Swaps in a nanobody against a DUF6894 domain-containing protein

The target is a DUF6894 domain-containing protein: MSRYFFDLRDESGSLQEDPEGQEFPDLASAEENAMASAKEILAEELLHGKPLRTGLAFEIFDENRNLVLRFPFALAAEKAGAPP

The starting nanobody, numbered sequentially along its chain: QVQLVESGGGSAQPGGSLRLSCAVSGSSLIILTVGWFRQAPGKQRELVARIWITDGSTNYADSVKGRFTISRDNGWNTVYLQSNSLKPEDSAVYYCNVDAYDERSGEGYDYWGQGTQVTVSS

Predicted starting complex, target first:
Amino acid sequence: MSRYFFDLRDESGSLQEDPEGQEFPDLASAEENAMASAKEILAEELLHGKPLRTGLAFEIFDENRNLVLRFPFALAAEKAGAPP
Amino acid sequence: QVQLVESGGGSAQPGGSLRLSCAVSGSSLIILTVGWFRQAPGKQRELVARIWITDGSTNYADSVKGRFTISRDNGWNTVYLQSNSLKPEDSAVYYCNVDAYDERSGEGYDYWGQGTQVTVSS
């Protein structure tokens, strides 16, 4: 188990830092969490009439503040926008 | 837990300005939407302004368009309402409202501040 921190970067360059982080067995598991979280966030915004196209991205850090993955929300937006 | 603390209220003359602030503190949540609402005595609470994180777009009540501006800092730790050209009709308690997402639970939450009084003399 390693701790990963999911900072959220928006289009303006603003950053919402994750002060607590979450533990996952590996980076692939942390990436699956990023996909699920991004889908849920975009679904909430879509319900309020906001477009799914966005410049949001997770910047995922390890405990040493090394950036280990950048996850653009565009990856989740294509799947979240798919027809039923 | 997330705490919202409004500040910057007080008294103003007609045509004056006030800058309201909403300080967001507490546990790690992702802020999605911040809004300012107001309620005058005997009236329903009404939306004044809202800003979305996804694209930074804003929405304003018709009664404040061109006079009020919602903004935020780089980290969404503080959200502002710049209230210009104030009128007696703007007198109300102003509330900060935050919609947030908790990555741990996978759920969204809605938070309200305690309110700050704005009084514009007639």

All structures and outcomes here are computed predictions, not measurements.

The first step is S28T/E103T. Binder S28, in CDR1, grazes target P19 and E20, while E103, in CDR3, sits near the like-charged target D18. Once these swaps are made, the binder is predicted to grip more tightly than the starting design. T28 packs on P19, and T103 lies against target F58 and hydrogen-bonds through its backbone to target N33. Relief of charge repulsion may help, though neither swap is isolated. Both are kept.

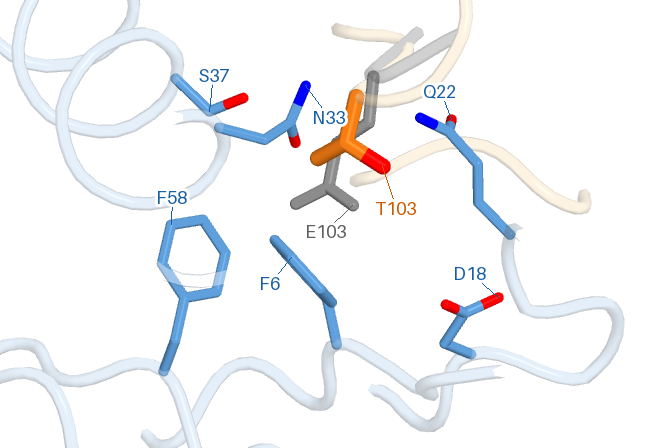
E103T beside target D18, N33 and F58, with the old side chain gray, the new one orange and target residues blue. Only one of the repeated predictions is pictured each time, with dashes for its possible hydrogen bonds; the text counts only contacts that most of the models share.

Next is W52D/Y101R. Binder W52, in CDR2, rests on target K50, and Y101, in CDR3, covers the target's helical residues S37, E40 and I41. The result is a far looser predicted binder than the best design so far. No reliable pose emerges. Trading two aromatic rings for charges may sacrifice too much packing, and the pair is dropped.

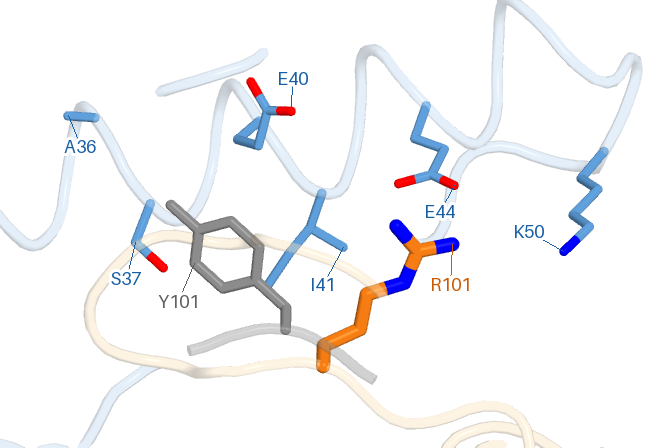
Y101R near target S37, E40, I41 and E44.

W52T/D99R replaces the same tryptophan on target K50, along with a CDR3 aspartate close to the like-charged target E44. I'd call this a heavy loser for predicted binding. The model cannot place the binder with confidence. Reversing the charge looks sensible, so I suspect the missing ring, but either swap could be responsible. Neither stays.

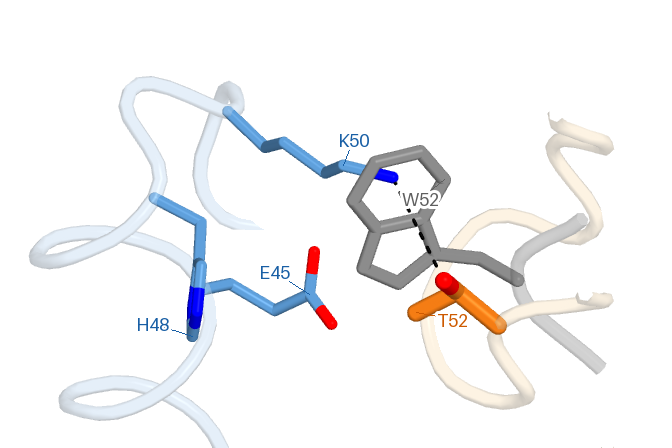
W52T near target E45, H48 and K50.

I30V/Y101R shortens a CDR1 side chain that meets target F58 and replaces the tyrosine over target S37, E40 and I41. With these swaps, the binder is likely far poorer than the best design so far. Its pose is uncertain, and both are discarded. Y101R is shared with an earlier setback, which casts suspicion on it without clearing I30V.

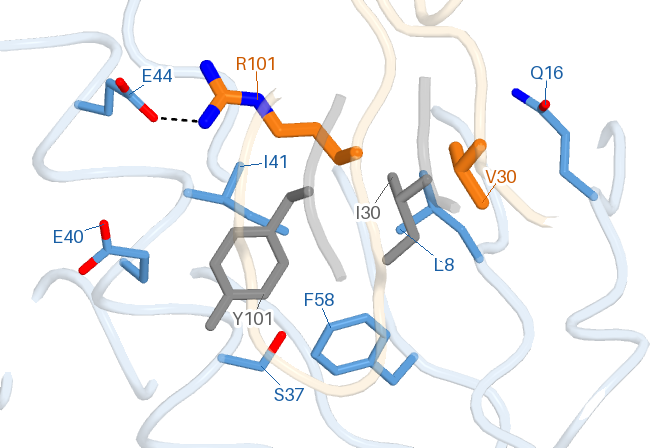
Y101R and I30V with target L8, S37, E40, I41 and F58.

T103L alters the threonine that touches target F58 and N33. Once it is made, the binder is expected to hold the target more tightly than the best design so far. Leucine reaches target F6 and D18 as well as F58, suggesting that a longer side chain makes better use of this aromatic patch. It is carried forward, although binder I30 loses its contact with F58 and binder S57 its hydrogen bond to target K50.

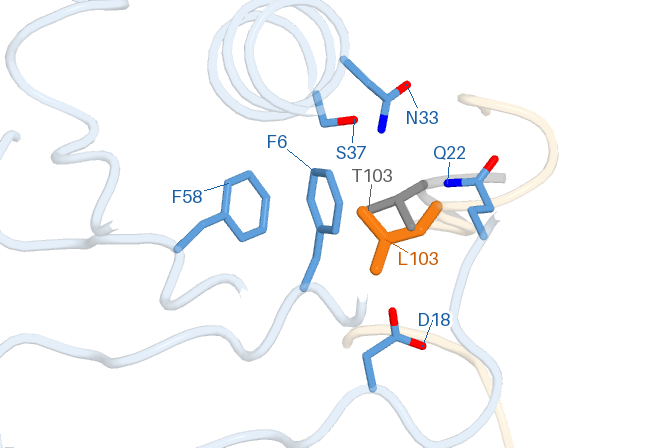
T103L with target F6, D18, N33 and F58.

In I30T/I53F, binder I30 starts out against target L8, while I53, in CDR2, only brushes target D10 and Q16. The resulting design is modelled as a looser binder than the best so far. T30 hardly reaches L8, and the larger F53 gains no real contact. A smaller, more polar residue at 30 plausibly weakens hydrophobic packing, though the two effects cannot be separated. Both isoleucines remain.

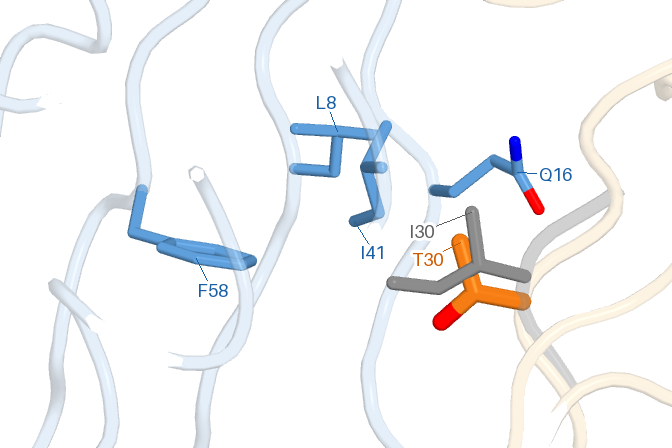
I30T near target L8, Q16, I41 and F58.

L29I changes a CDR1 leucine that only skims target Q16. I'd call it a loser for predicted binding. Isoleucine skims Q16 too, and several contacts appear elsewhere, so the contacts do not explain the decline. Leucine stays.

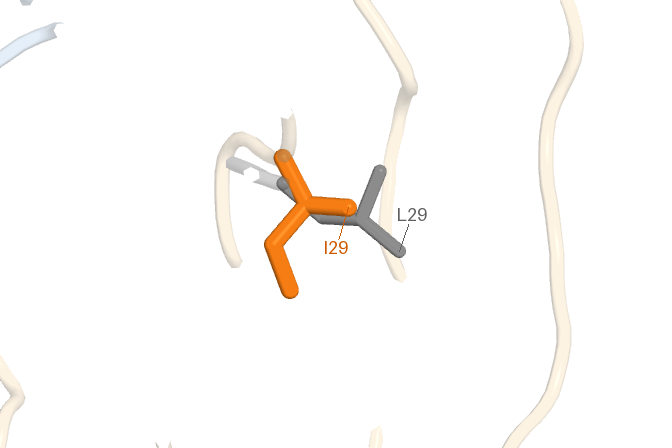
L29I, with no target residue close enough to be drawn.

I31R/W52F comes next. Binder I31, in CDR1, makes a backbone hydrogen bond to target Q16, and W52 now lies against target H48 and K50. This pair likely gives a better binder than the best design so far. R31 keeps the bond and adds packing on Q16, while F52 retains both of tryptophan's partners. A smaller ring seems sufficient there, although the gain cannot be assigned to either swap. Both go forward.

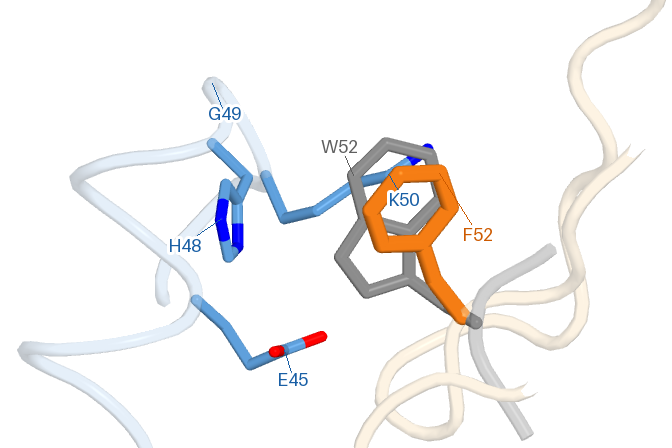
W52F beside target E45, H48 and K50.

I53T/S57D changes two CDR2 residues: binder I53, by now packed on target L8 and L56, and S57, which hydrogen-bonds to target K50. Once they are swapped, the predicted grip is much looser than that of the best design so far. D57 forms a salt bridge with K50, but T53 leaves both leucines. An exposed ion pair probably cannot repay that lost hydrophobic contact, though D57 may carry its own cost. The pair is set aside.

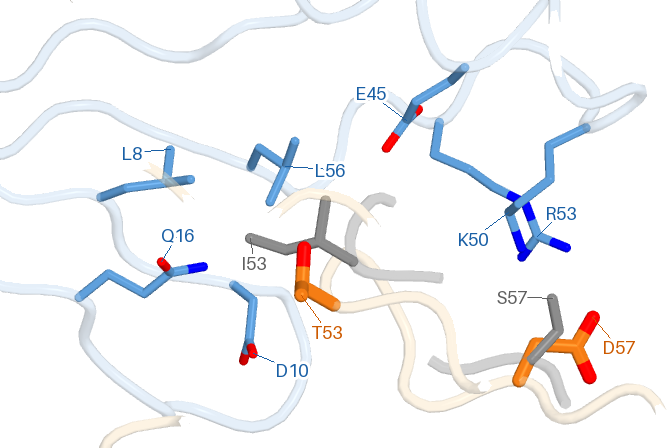
I53T and S57D with target L8, D10, Q16, K50 and L56.

The next step, L32V/T33Q, is in CDR1, where binder L32 meets target I41 and T33 scarcely touches target E45. The result is a tighter predicted binder than the best design so far. V32 packs on both I41 and E45, and Q33 hydrogen-bonds to target E44, E45 and H48. Glutamine's longer reach and its amide, which both donates and accepts hydrogen bonds, seem suited to this polar stretch of helix. The swaps share the credit and are kept.

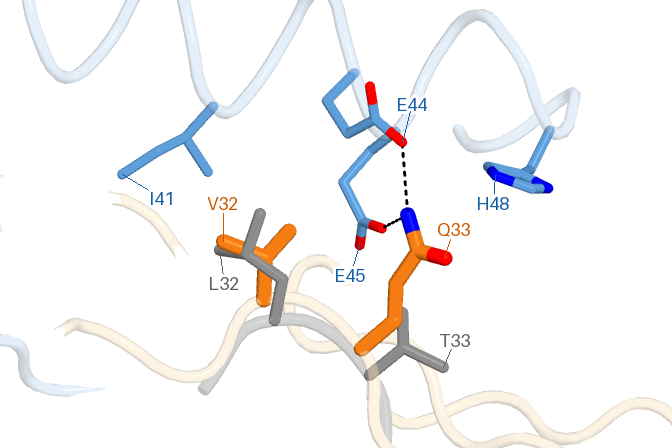
L32V and T33Q against target I41, E44, E45 and H48.

In T54S/L103R, binder T54, in CDR2, contacts target E45, T54 and L56, and binder L103 rests on target F6 and F58. I'd call the pair a winner for predicted binding. S54 keeps the hydrogen bonds to E45. R103 retains both phenylalanines, adds packing on target S37, forms a salt bridge with target D18 and hydrogen-bonds to target Q22 and N33. Arginine's long stem appears to do leucine's job while its tip serves the polar rim, though S54 may also contribute. Both are adopted.

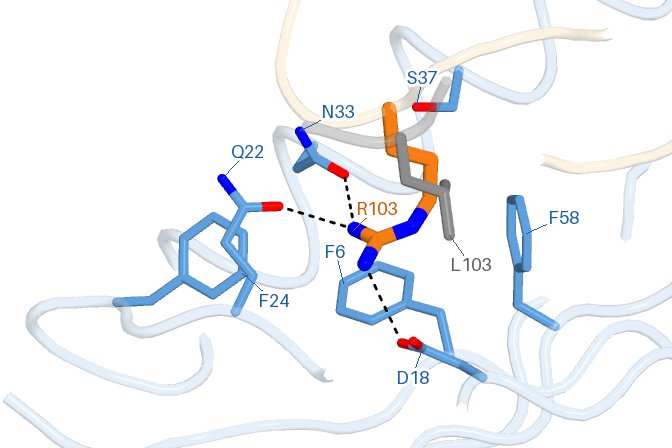
L103R among target F6, D18, Q22, N33, S37 and F58.

R50Q replaces a CDR2 arginine that only grazes target H48. With this swap, the binder is likely poorer than the best design so far. Q50 finds no lasting partner, binder Q33 loses its bond to target E44, and binder I53 and S54 each lose some packing. The arginine may support its neighbors indirectly, and it stays.

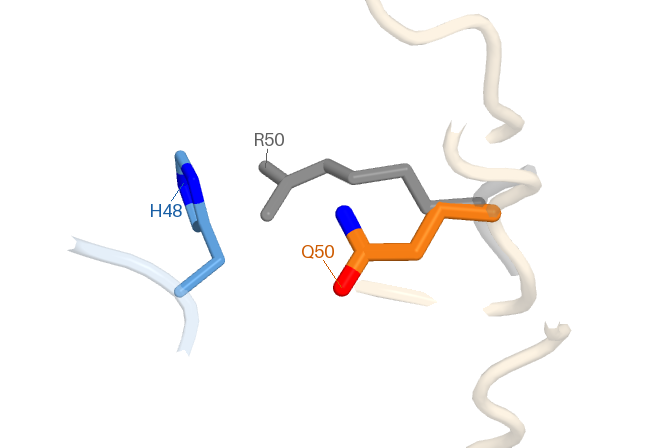
R50Q near target H48.

Y101R is then tried alone, on the tyrosine covering target S37, E40 and I41. Once it is made, the binder is expected to grip far more loosely than the best design so far. Arginine still touches I41 and gains a salt bridge with target E44, but no longer packs on S37 or E40. This isolates a large cost at 101, probably because a flexible chain cannot replace a flat ring on the helix. Tyrosine is retained.

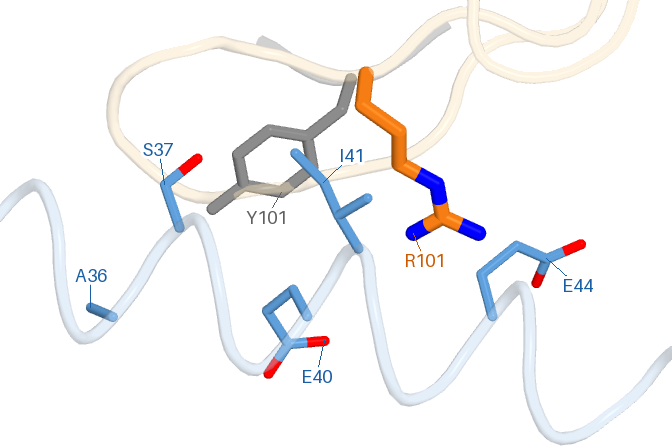
Y101R with target S37, E40, I41 and E44.

V32N/F52W changes the binder's valine on target I41 and E45, and its phenylalanine on target E45, H48 and K50. The result is a much looser predicted binder than the best design so far, with no dependable pose. Earlier designs accommodated tryptophan, so a polar amide against I41 is the likelier cause, although the larger ring may no longer fit. Neither is kept.

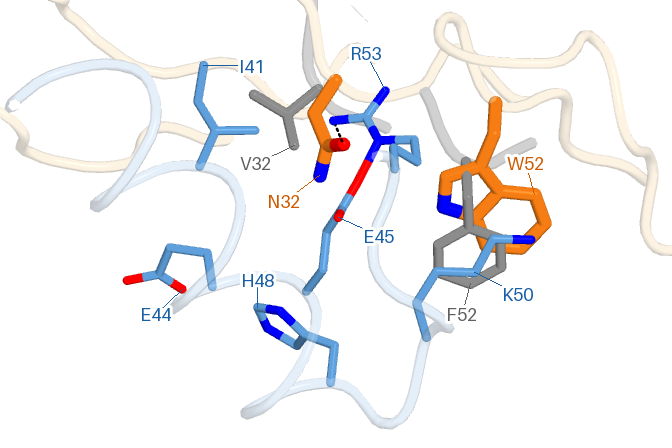
F52W and V32N near target I41, E45, H48 and K50.

D55S/Y101K swaps a CDR2 aspartate at the fringe of target K50 and P51, together with the tyrosine on target S37, E40 and I41. I'd call it a severe loser for predicted binding. No convincing complex forms, and the pair is dropped. Lysine, like arginine, probably cannot stand in for the ring, though the effect of D55S is unknown.

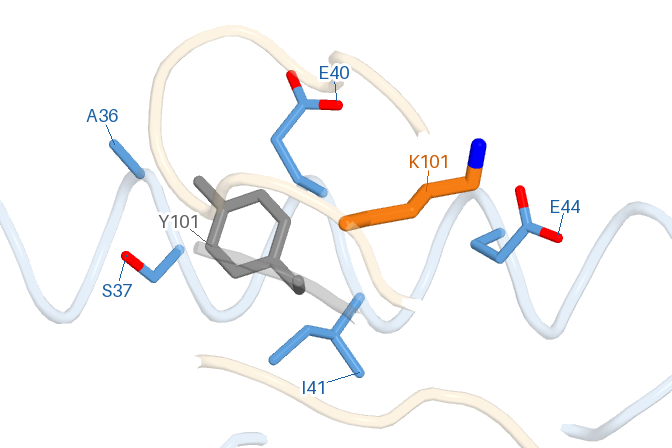
Y101K, laid onto the earlier design's pose, near target S37, E40 and I41.

V32N/Y101S replaces two binder residues that both touch target I41, with V32 also meeting target E45 and Y101 target S37 and E40. These swaps likely make a far poorer binder than the best design so far. The pose is again unresolved, plausibly because two small polar residues leave I41 poorly covered. Both are discarded.

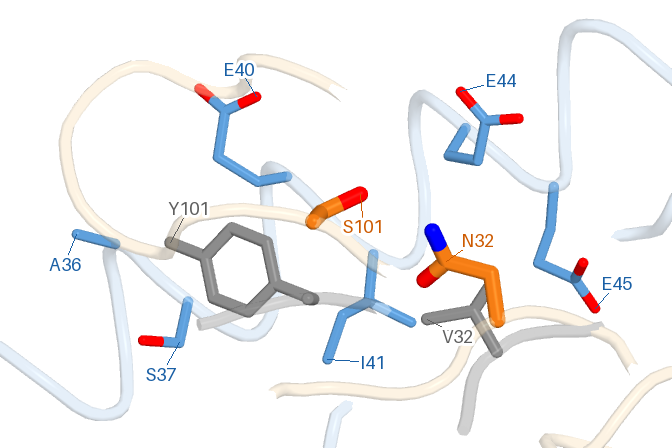
Y101S and V32N, laid onto the earlier design's pose, near target S37, E40, I41 and E45.

The best design overall carries S28T/I31R/L32V/T33Q/W52F/T54S/E103R. It is predicted to bind far better than the start, with a confidently modelled interface.

Its sequence is: QVQLVESGGGSAQPGGSLRLSCAVSGSTLIRVQVGWFRQAPGKQRELVARIFISDGSTNYADSVKGRFTISRDNGWNTVYLQSNSLKPEDSAVYYCNVDAYDRRSGEGYDYWGQGTQVTVSS

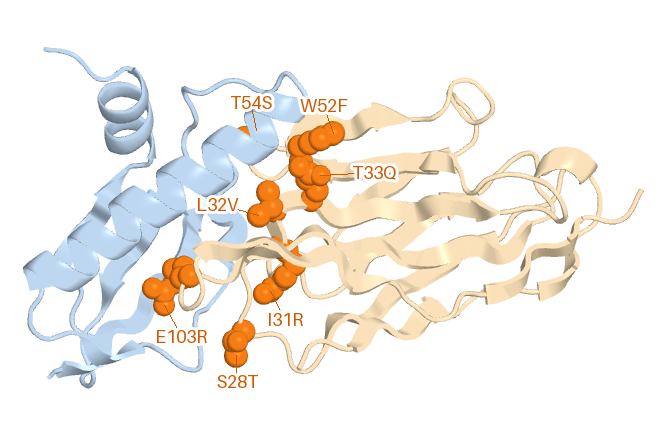
The final complex, with the target pale blue, the binder pale orange and side chains that differ from the start as orange spheres.

Against this target, the predictions favor nonpolar cover for the helix around I41 and the nearby hydrophobic patch, surrounded by polar contacts. Keep tyrosine at binder 101 over target S37, E40 and I41. Keep aliphatic side chains at binder 30, on target I41 and F58, at 32, on I41 and E45, and at 53, on L8 and L56. Binder 52 appears to need an aromatic ring against target H48 and K50. Position 103 favors a long side chain over target F6 and F58, and arginine there also pairs with D18.

On the polar side, the favored design sets binder Q33 against target E44, E45 and H48, binder S54 against target E45, and binder R31 against target Q16. It preserves the salt bridges from binder R104 to target E20 and from framework R72 to target D10, though neither arginine is tested by a swap.

The predictions argue against an acid near target D18 and against small or polar replacements at binder 30, 32, 52 and 53, although that evidence comes from paired swaps. They also discourage giving up packing to gain a salt bridge, most clearly at 101. Even binder L29 and R50, which hardly touch the target, are best left alone, since swapping either weakens predicted binding.